# Side-chain replacements in a nanobody against a YlbF family regulator

The starting design is a 121-residue nanobody modelled against a mostly helical patch on its target, a YlbF family regulator from Methanothermobacter. Every structure and binding change here is computed rather than measured.

Target sequence: MVIDPRFYKEQVEELGIEGIEIDPSSEEEALRILREVEDAIRNLKRIRYNLHMDMRLIRREYLEKMRDPDIRGDVKRRRALMDERDNLLGPYEGVDRIIDTLLEQLEEASIFLREYAGLEIASTEEW

Starting nanobody: QVQLQESGGGLVQPGSSLRLSCAASGHIFAFQAMAWVRQAPGKGPEWVSSISGFDGDTWYATSVKGRFSISRDNPSKTLYLQMNSLRPEDSAVYYCARIKSTGSSFEIDYRGQGTQVTVSS

In silico complex, binder last:
Amino acid sequence: MVIDPRFYKEQVEELGIEGIEIDPSSEEEALRILREVEDAIRNLKRIRYNLHMDMRLIRREYLEKMRDPDIRGDVKRRRALMDERDNLLGPYEGVDRIIDTLLEQLEEASIFLREYAGLEIASTEEW
Amino acid sequence: QVQLQESGGGLVQPGSSLRLSCAASGHIFAFQAMAWVRQAPGKGPEWVSSISGFDGDTWYATSVKGRFSISRDNPSKTLYLQMNSLRPEDSAVYYCARIKSTGSSFEIDYRGQGTQVTVSS
């Protein structure tokens, strides 16, 4: 039993990542934004884990179908099942790619925000 | 702060093709909805095409549908507009724009300096 890939898309959209602006004006603001970024990263990783588990279940179900003696010996029916499997997986793979890109960009943002908070503290307090 | 930089414009003959590019300098691009807007001399801005950030759904103005194609590459933070079968009425400055959706509304919050496209015979 797998979840419709549109549900995973909705979960990602509900995180509100498009509304996170990486434009701090102070250490305090940078740390606030960093917490939002880190929370988004954690939630994306949780969504990706569940998405990957559903994809594994789909692959396993199609392996079981291909073990049927009537199918194992029939090249046309095996190819049809593989095509059906691949069509079913396509939307999941689409969500997976977007999650991977978002994670890369959020991690880049987190590095910037940590440096901003550290550089602002050092430059302000020690001189 | 997001900066958008368009390129790829030029002077071409009717029927020609051009590909416009827009490089984004912000940290988060992949989920941002984007658009192309153009402005001809003496006219107001005209929406050309939009693309969603998540699933890459696309929309086109009636005047360009079938001739123009919007696309994006999220890892490289780049937006594209492929313009085929160009006509003199496509002549304009083309702007790349970021679209902000805040619940009940749709608005452009950043745009670039634009790239000139001139189609003349």

Residues are numbered sequentially along each chain, without an antibody numbering scheme. In the binder's first loop, CDR1, His27, Ile28, Ala30 and Phe31 lie against a hydrophobic target surface that includes Ile17, Ile22, Leu102 and Leu106. The backbone of binder Phe29 and Ala30 hydrogen-bonds to target Gln105.

From CDR2, Phe54 rests on target Lys9, Val12 and Ile98. Salt bridges join binder Asp55, Lys77 and Arg98 to target Lys9, Glu108 and Glu21, respectively. This design is the first running best.

## Step 1: F31W

The binder bearing F31W is predicted to engage the target about as tightly as the running best does. Binder Phe31 touches target Val12 and Leu102, but the larger tryptophan cannot be placed reliably, so the contacts do not explain the tie. Phenylalanine stays.

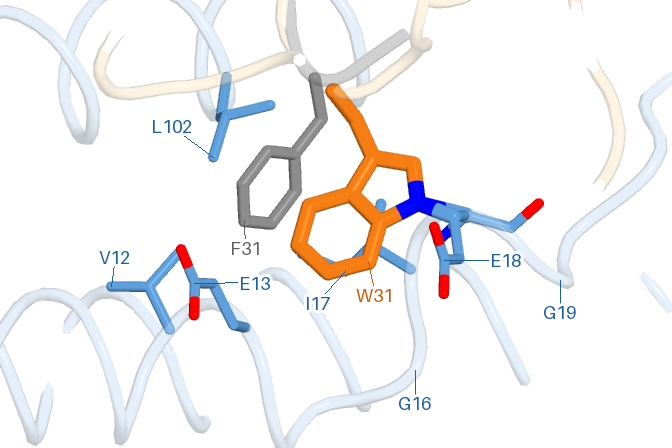
F31W near target Val12, Ile17 and Leu102, with the old side chain in gray, the new one in orange and target residues in blue. The close-ups each come from a single predicted structure, whose polar contacts are dashed; some don't hold up in repeat predictions, and the text doesn't count them.

## Step 2: F54M

The computed binding call for F54M is essentially no change. Binder Met54 keeps the ring's contacts with target Lys9, Val12 and Ile98 and also reaches Glu13. A flexible hydrophobic chain seems able to stand in for the aromatic one, but the replacement is not carried forward.

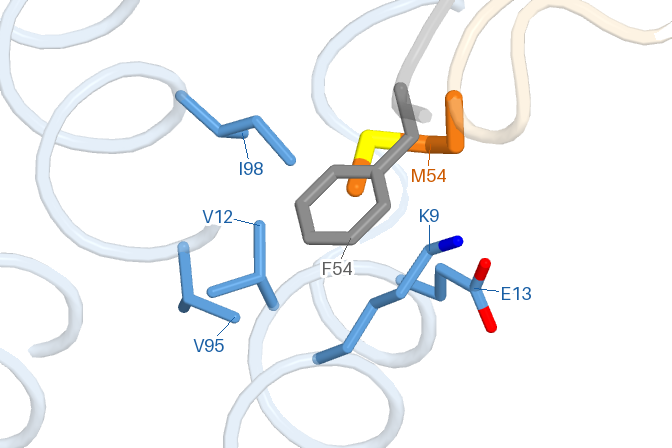
F54M beside target Lys9, Val12, Glu13 and Ile98.

## Step 3: R98A

The R98A mutant is expected to bind less avidly than the running best. Arg98, in the binder's CDR3, forms a salt bridge with target Glu21. The variant's pose is uncertain, but alanine cannot supply that charge, and its absence may leave repulsion between target Glu21 and binder Asp109 less well offset. Arginine stays.

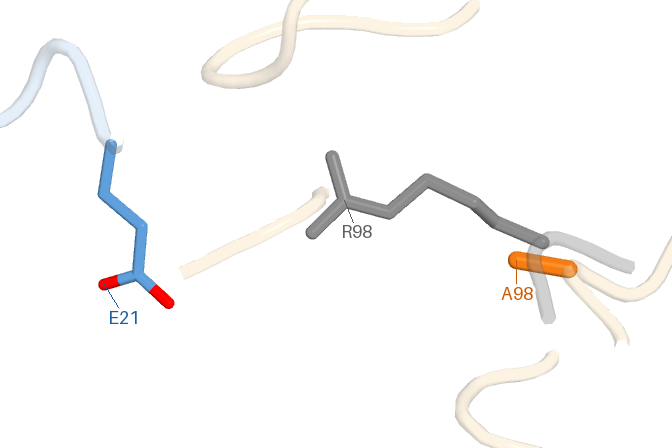
R98A next to target Glu21.

## Step 4: I28T and A30D

Engineered into the running best, I28T and A30D loosen predicted binding. Binder Ile28 nestles against target Ile17, Ile22 and Leu106, while binder Ala30 touches target Leu102. Neither new residue is placed with confidence. Polar and charged groups probably suit this oily surface poorly, though the two effects cannot be separated. Both replacements are dropped.

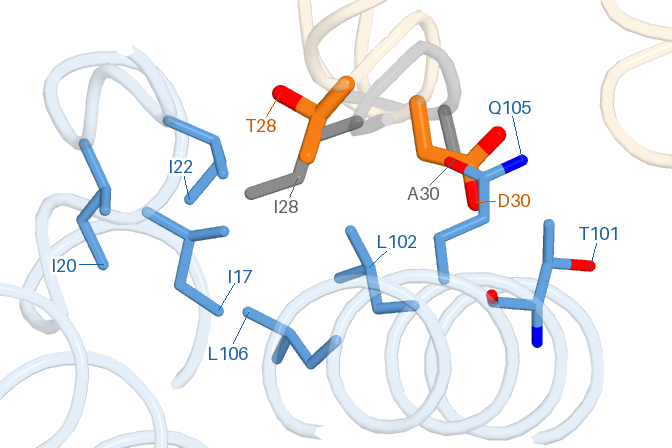
I28T and A30D laid onto the earlier design's pose, near target Ile17, Ile22, Leu102 and Leu106.

## Step 5: Q32R

The binder bearing Q32R is modelled as engaging the target more tightly than the running best does. Binder Gln32 leans on target Glu18 and hydrogen-bonds to its backbone. Arginine keeps those interactions and adds a salt bridge to target Glu21, the likely source of the gain. This variant becomes the running best.

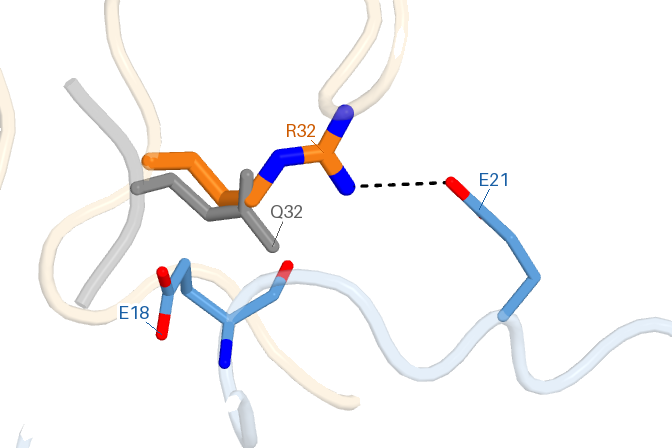
Q32R with target Glu18 and Glu21.

## Step 6: F29L and R32S

The computed call for F29L with R32S is a large loss. Binder Phe29 bonds to target Gln105 through its backbone, which leucine could in principle also do. Serine, however, lacks the reach and charge that binder Arg32 brings to target Glu18 and Glu21. That makes R32S a plausible cause, but the pose is unresolved and F29L may contribute. Neither is kept.

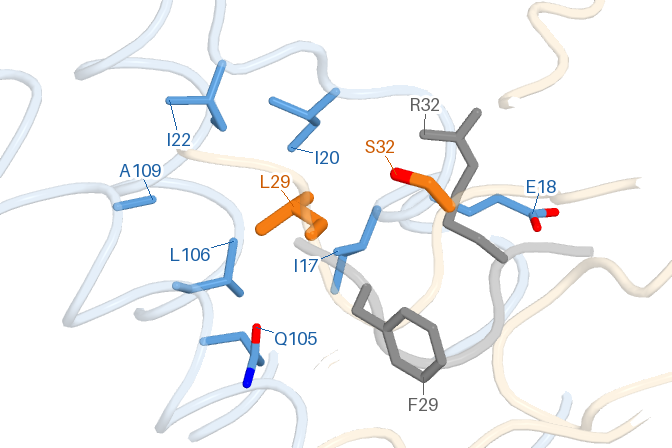
F29L and R32S among target Ile17, Glu18, Ile22 and Gln105.

## Step 7: F54R and S101L

The mutant with F54R and S101L is expected to bind far less avidly than the running best. Binder Phe54 now lies on target Glu13, Glu18 and Ile98, and Ser101 in CDR3 only grazes target Gly19 and Glu21. The new side chains have no dependable placement. A charge beside target Ile98 may be costly, as may extra bulk in CDR3. The pair is set aside.

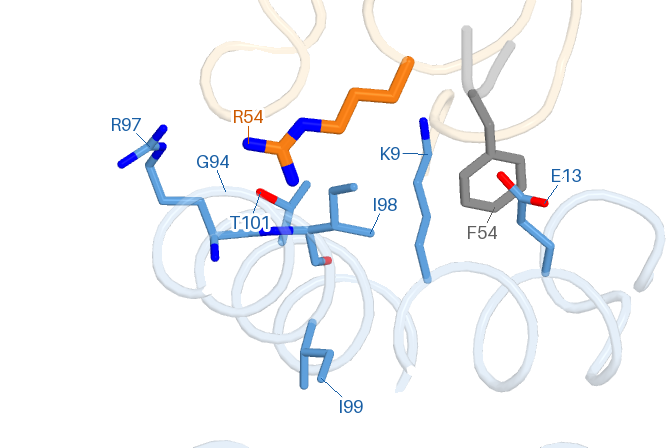
F54R laid onto the earlier design's pose, near target Lys9, Glu13, Arg97 and Ile98.

## Step 8: G26A

Built into the running best, G26A leaves predicted binding about the same. Gly26 in CDR1 just brushes target Glu108, and alanine makes no lasting contact. Nearby packing shifts both ways: binder Ala30 gains target Leu102, for example, while binder Phe31 trades target Ile98 and Thr101 for Glu13. Such shifts may cancel out. Glycine stays.

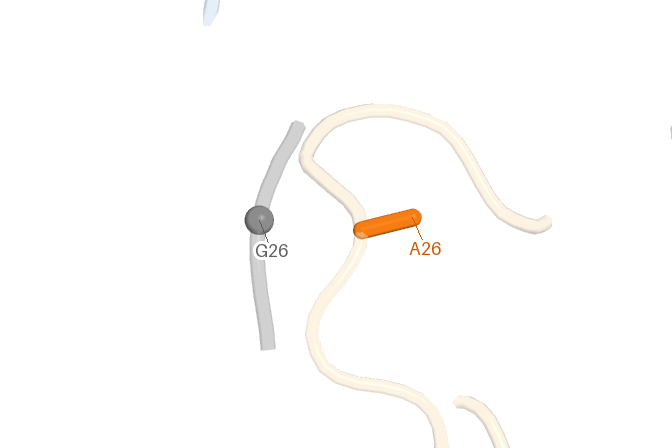
G26A, with no target residue close enough to be drawn.

## Step 9: R32I and R98A

The binder bearing R32I and R98A is predicted to engage the target less tightly than the running best does. Both binder arginines pair with target Glu21. Where their neutral replacements sit is unclear, but neither can form a salt bridge. The loss agrees with that of R98A alone, and both arginines remain.

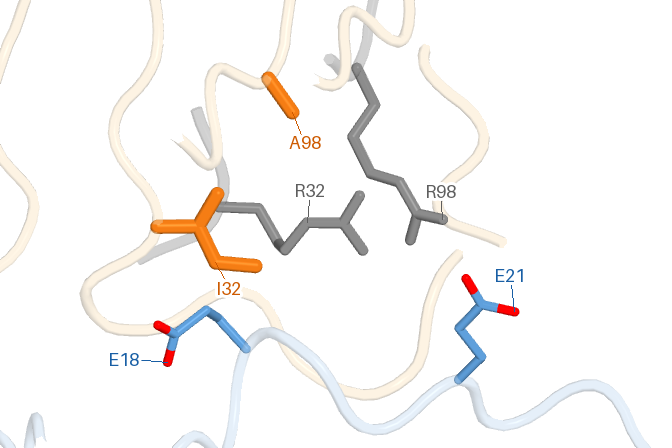
R32I and R98A beside target Glu18 and Glu21.

## Step 10: D55Y

The modelled binding call for D55Y is a loss. Binder Asp55 forms a salt bridge with target Lys9, although it also sits near the like charge of target Glu13. Tyrosine removes both charge interactions and simply rests against Lys9. In this setting, the packing apparently does not repay the lost bridge, and the running best is unchanged.

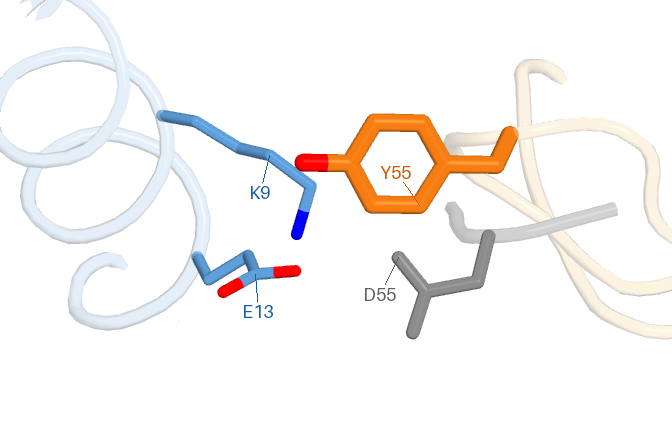
D55Y with target Lys9 and Glu13.

## Step 11: F31A

The F31A mutant is expected to bind far more avidly than the running best. Binder Phe31 lies against target Ile98, Thr101 and Leu102, whereas Ala31 meets target Ile17 and Glu18. Binder Gln1 and Gly26 gain backbone hydrogen bonds to target Asp23 and Ile22, respectively, and binder Ile28 picks up target Ile17. Meanwhile, binder His27 loses target Ile22 and Phe112.

These scattered changes suggest that removing the ring lets CDR1 settle into a better fit. F31A joins Q32R in the running best.

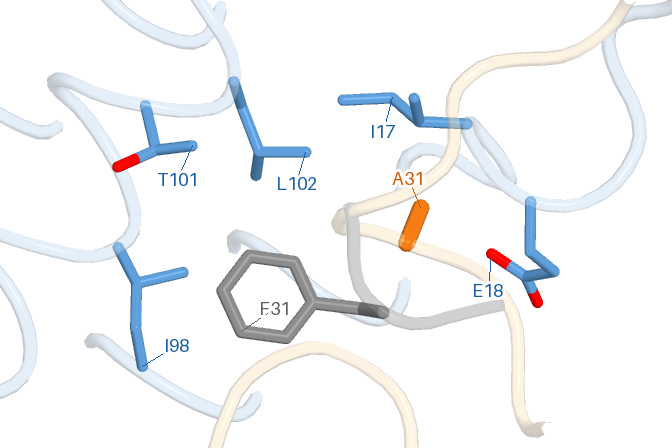
F31A among target Ile17, Glu18, Ile98, Thr101 and Leu102.

## Step 12: G26V and A30Y

Engineered into the running best, G26V and A30Y greatly loosen predicted binding. Binder Tyr30 keeps the backbone bond to target Gln105 and adds packing on Ile98, Thr101 and Leu102. However, binder Val26 loses glycine's backbone bond to target Ile22, and binder Ala31 parts from target Ile17. Bulk at either position may shift the loop, outweighing the added contacts. Neither replacement is kept.

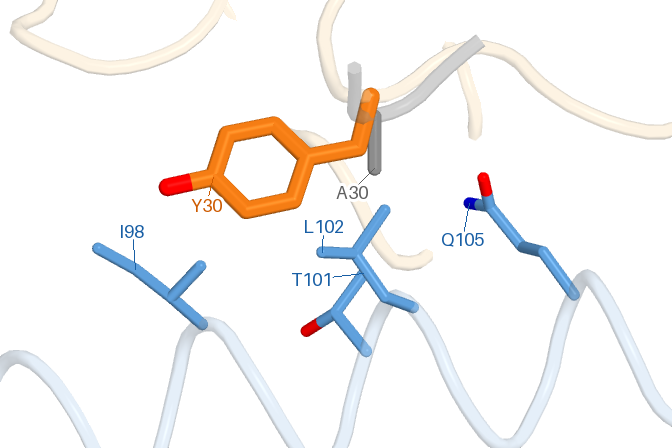
A30Y against target Ile98, Thr101, Leu102 and Gln105.

## Step 13: A31Q

The binder bearing A31Q is predicted to engage the target far less tightly than the running best does. Binder Gln31 still touches target Glu18 but exchanges Ile17 for Leu102. The longer side chain probably fits less well, and it brings a polar amide toward a hydrophobic surface. Alanine stays.

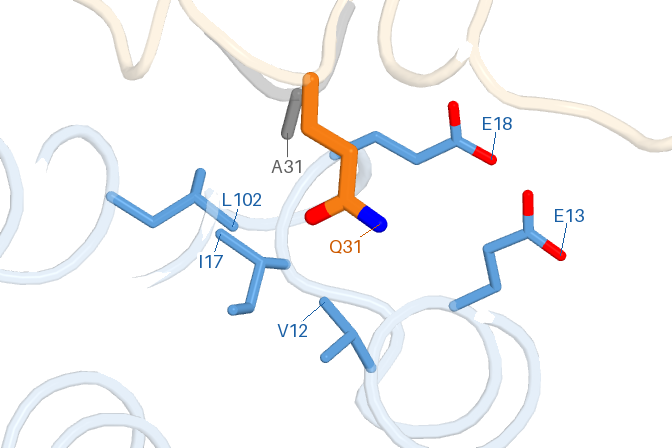
A31Q near target Ile17, Glu18 and Leu102.

## Step 14: A31L and F106S

The computed call for A31L with F106S is a loss. Binder Leu31 touches target Leu102 in place of Ile17 and Glu18, and the backbone bonds from binder Gln1 and Gly26 disappear. Position 106 in CDR3 has no persistent target contact before or after. Size at position 31 is the likelier cause, though an indirect effect of F106S cannot be excluded. Both are dropped.

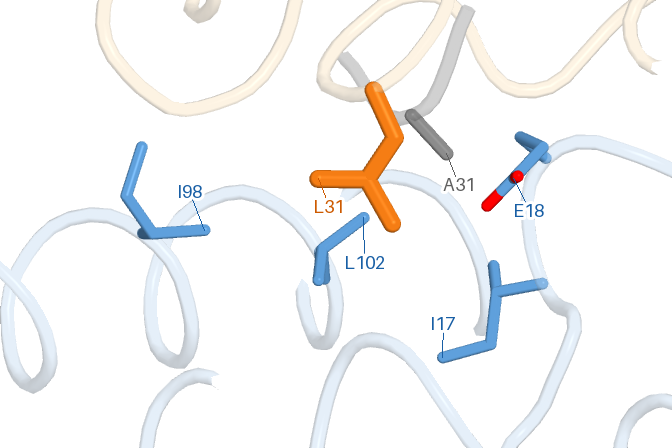
A31L among target Ile17, Glu18, Ile98 and Leu102.

## Step 15: F54L and D55Y

The mutant with F54L and D55Y is expected to bind far more avidly than the running best. Binder Leu54 keeps phenylalanine's contacts with target Glu13, Ile98 and Leu102, giving up Val12. Binder Tyr55 forfeits the salt bridge but spreads across target Lys9, Glu13 and Ile98. The gain comes despite losing the backbone bonds from binder Gln1 and Gly26.

D55Y alone is a predicted loss in step 10, so perhaps the smaller leucine makes room for the tyrosine ring. Binder position 31 has also changed since then, however, and neither replacement can take sole credit. Both enter the running best.

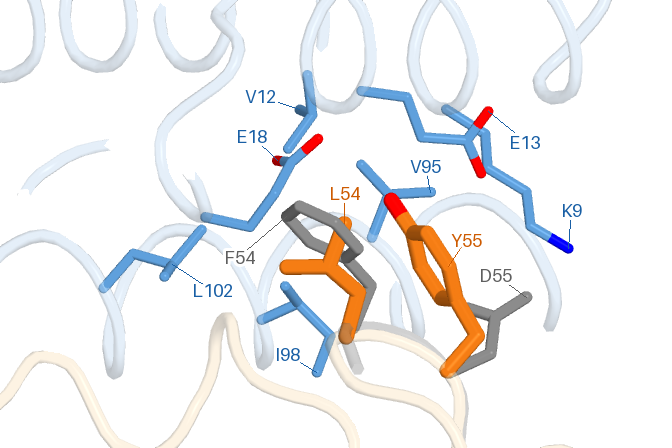
F54L and D55Y with target Lys9, Glu13, Ile98 and Leu102.

## Step 16: L54V

Introduced into the running best, L54V loosens modelled binding. Binder Leu54 reaches target Glu13, Ile98 and Leu102, while valine touches only target Val12. Shorter and branched close to the backbone, valine seems unable to span this patch as leucine, methionine and phenylalanine can. Leucine stays.

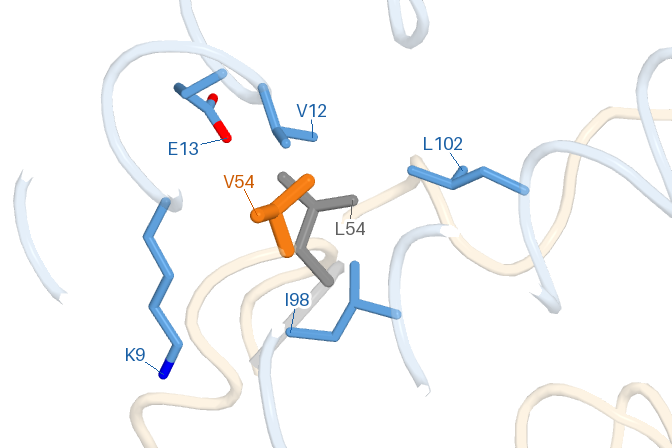
L54V near target Val12, Glu13, Ile98 and Leu102.

## Step 17: R32H

The binder bearing R32H is predicted to engage the target less tightly than the running best does. Binder His32 retains the packing and hydrogen bond at target Glu18 but loses the salt bridge to Glu21. Shorter and mostly uncharged at neutral pH, histidine makes the same contacts as the original glutamine, which again points to the value of that bridge. Arginine stays.

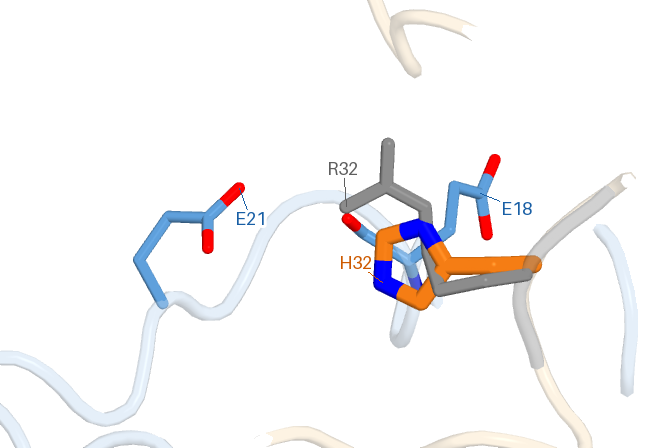
R32H beside target Glu18 and Glu21.

## The final design: F31A, Q32R, F54L and D55Y

The best design in the series is the variant from step 15. Its interface is modelled with confidence, and its predicted binding is far better than the starting design's.

Final nanobody: QVQLQESGGGLVQPGSSLRLSCAASGHIFAARAMAWVRQAPGKGPEWVSSISGLYGDTWYATSVKGRFSISRDNPSKTLYLQMNSLRPEDSAVYYCARIKSTGSSFEIDYRGQGTQVTVSS

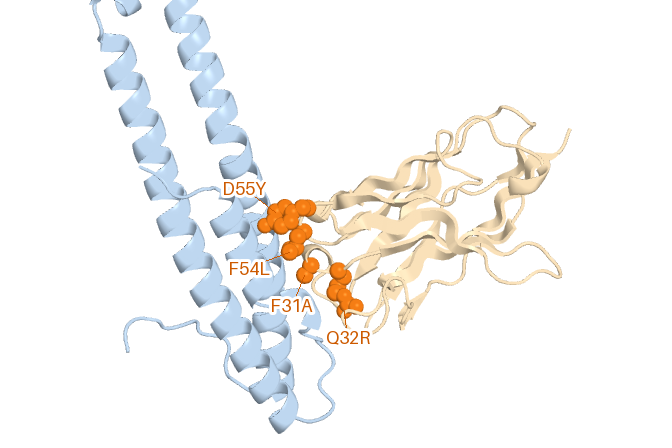
The whole final complex, with the target in pale blue, the binder in pale orange and the side chains from F31A, Q32R, F54L and D55Y as orange spheres.

## What this target wants from a binder

The predictions favor a close-fitting CDR1. Binder Ile28 covers target Ile22 and Leu106, the backbone at positions 29 and 30 bonds to target Gln105, and a small alanine at 31 meets target Ile17 and Glu18. Larger side chains at 31 fare worse. So do the pairs that add polarity at 28 and 30 or bulk at 26 and 30, though their individual effects are unknown.

Around target Glu21, the predictions favor long, positively charged side chains, with arginine at both binder positions 32 and 98. Removing either charge is best avoided. Framework residues Asn74, Pro75 and Lys77 also meet the target helix bearing Thr101, Gln105 and Glu108, but their preferences are untested.

In CDR2, the favored arrangement is a hydrophobic side chain at 54 long enough to reach target Ile98, with leucine beside Tyr55 ranking best. Valine at 54 falls short. Tyrosine at 55 is favored only in the company of Leu54 and Ala31, so these positions are best judged together.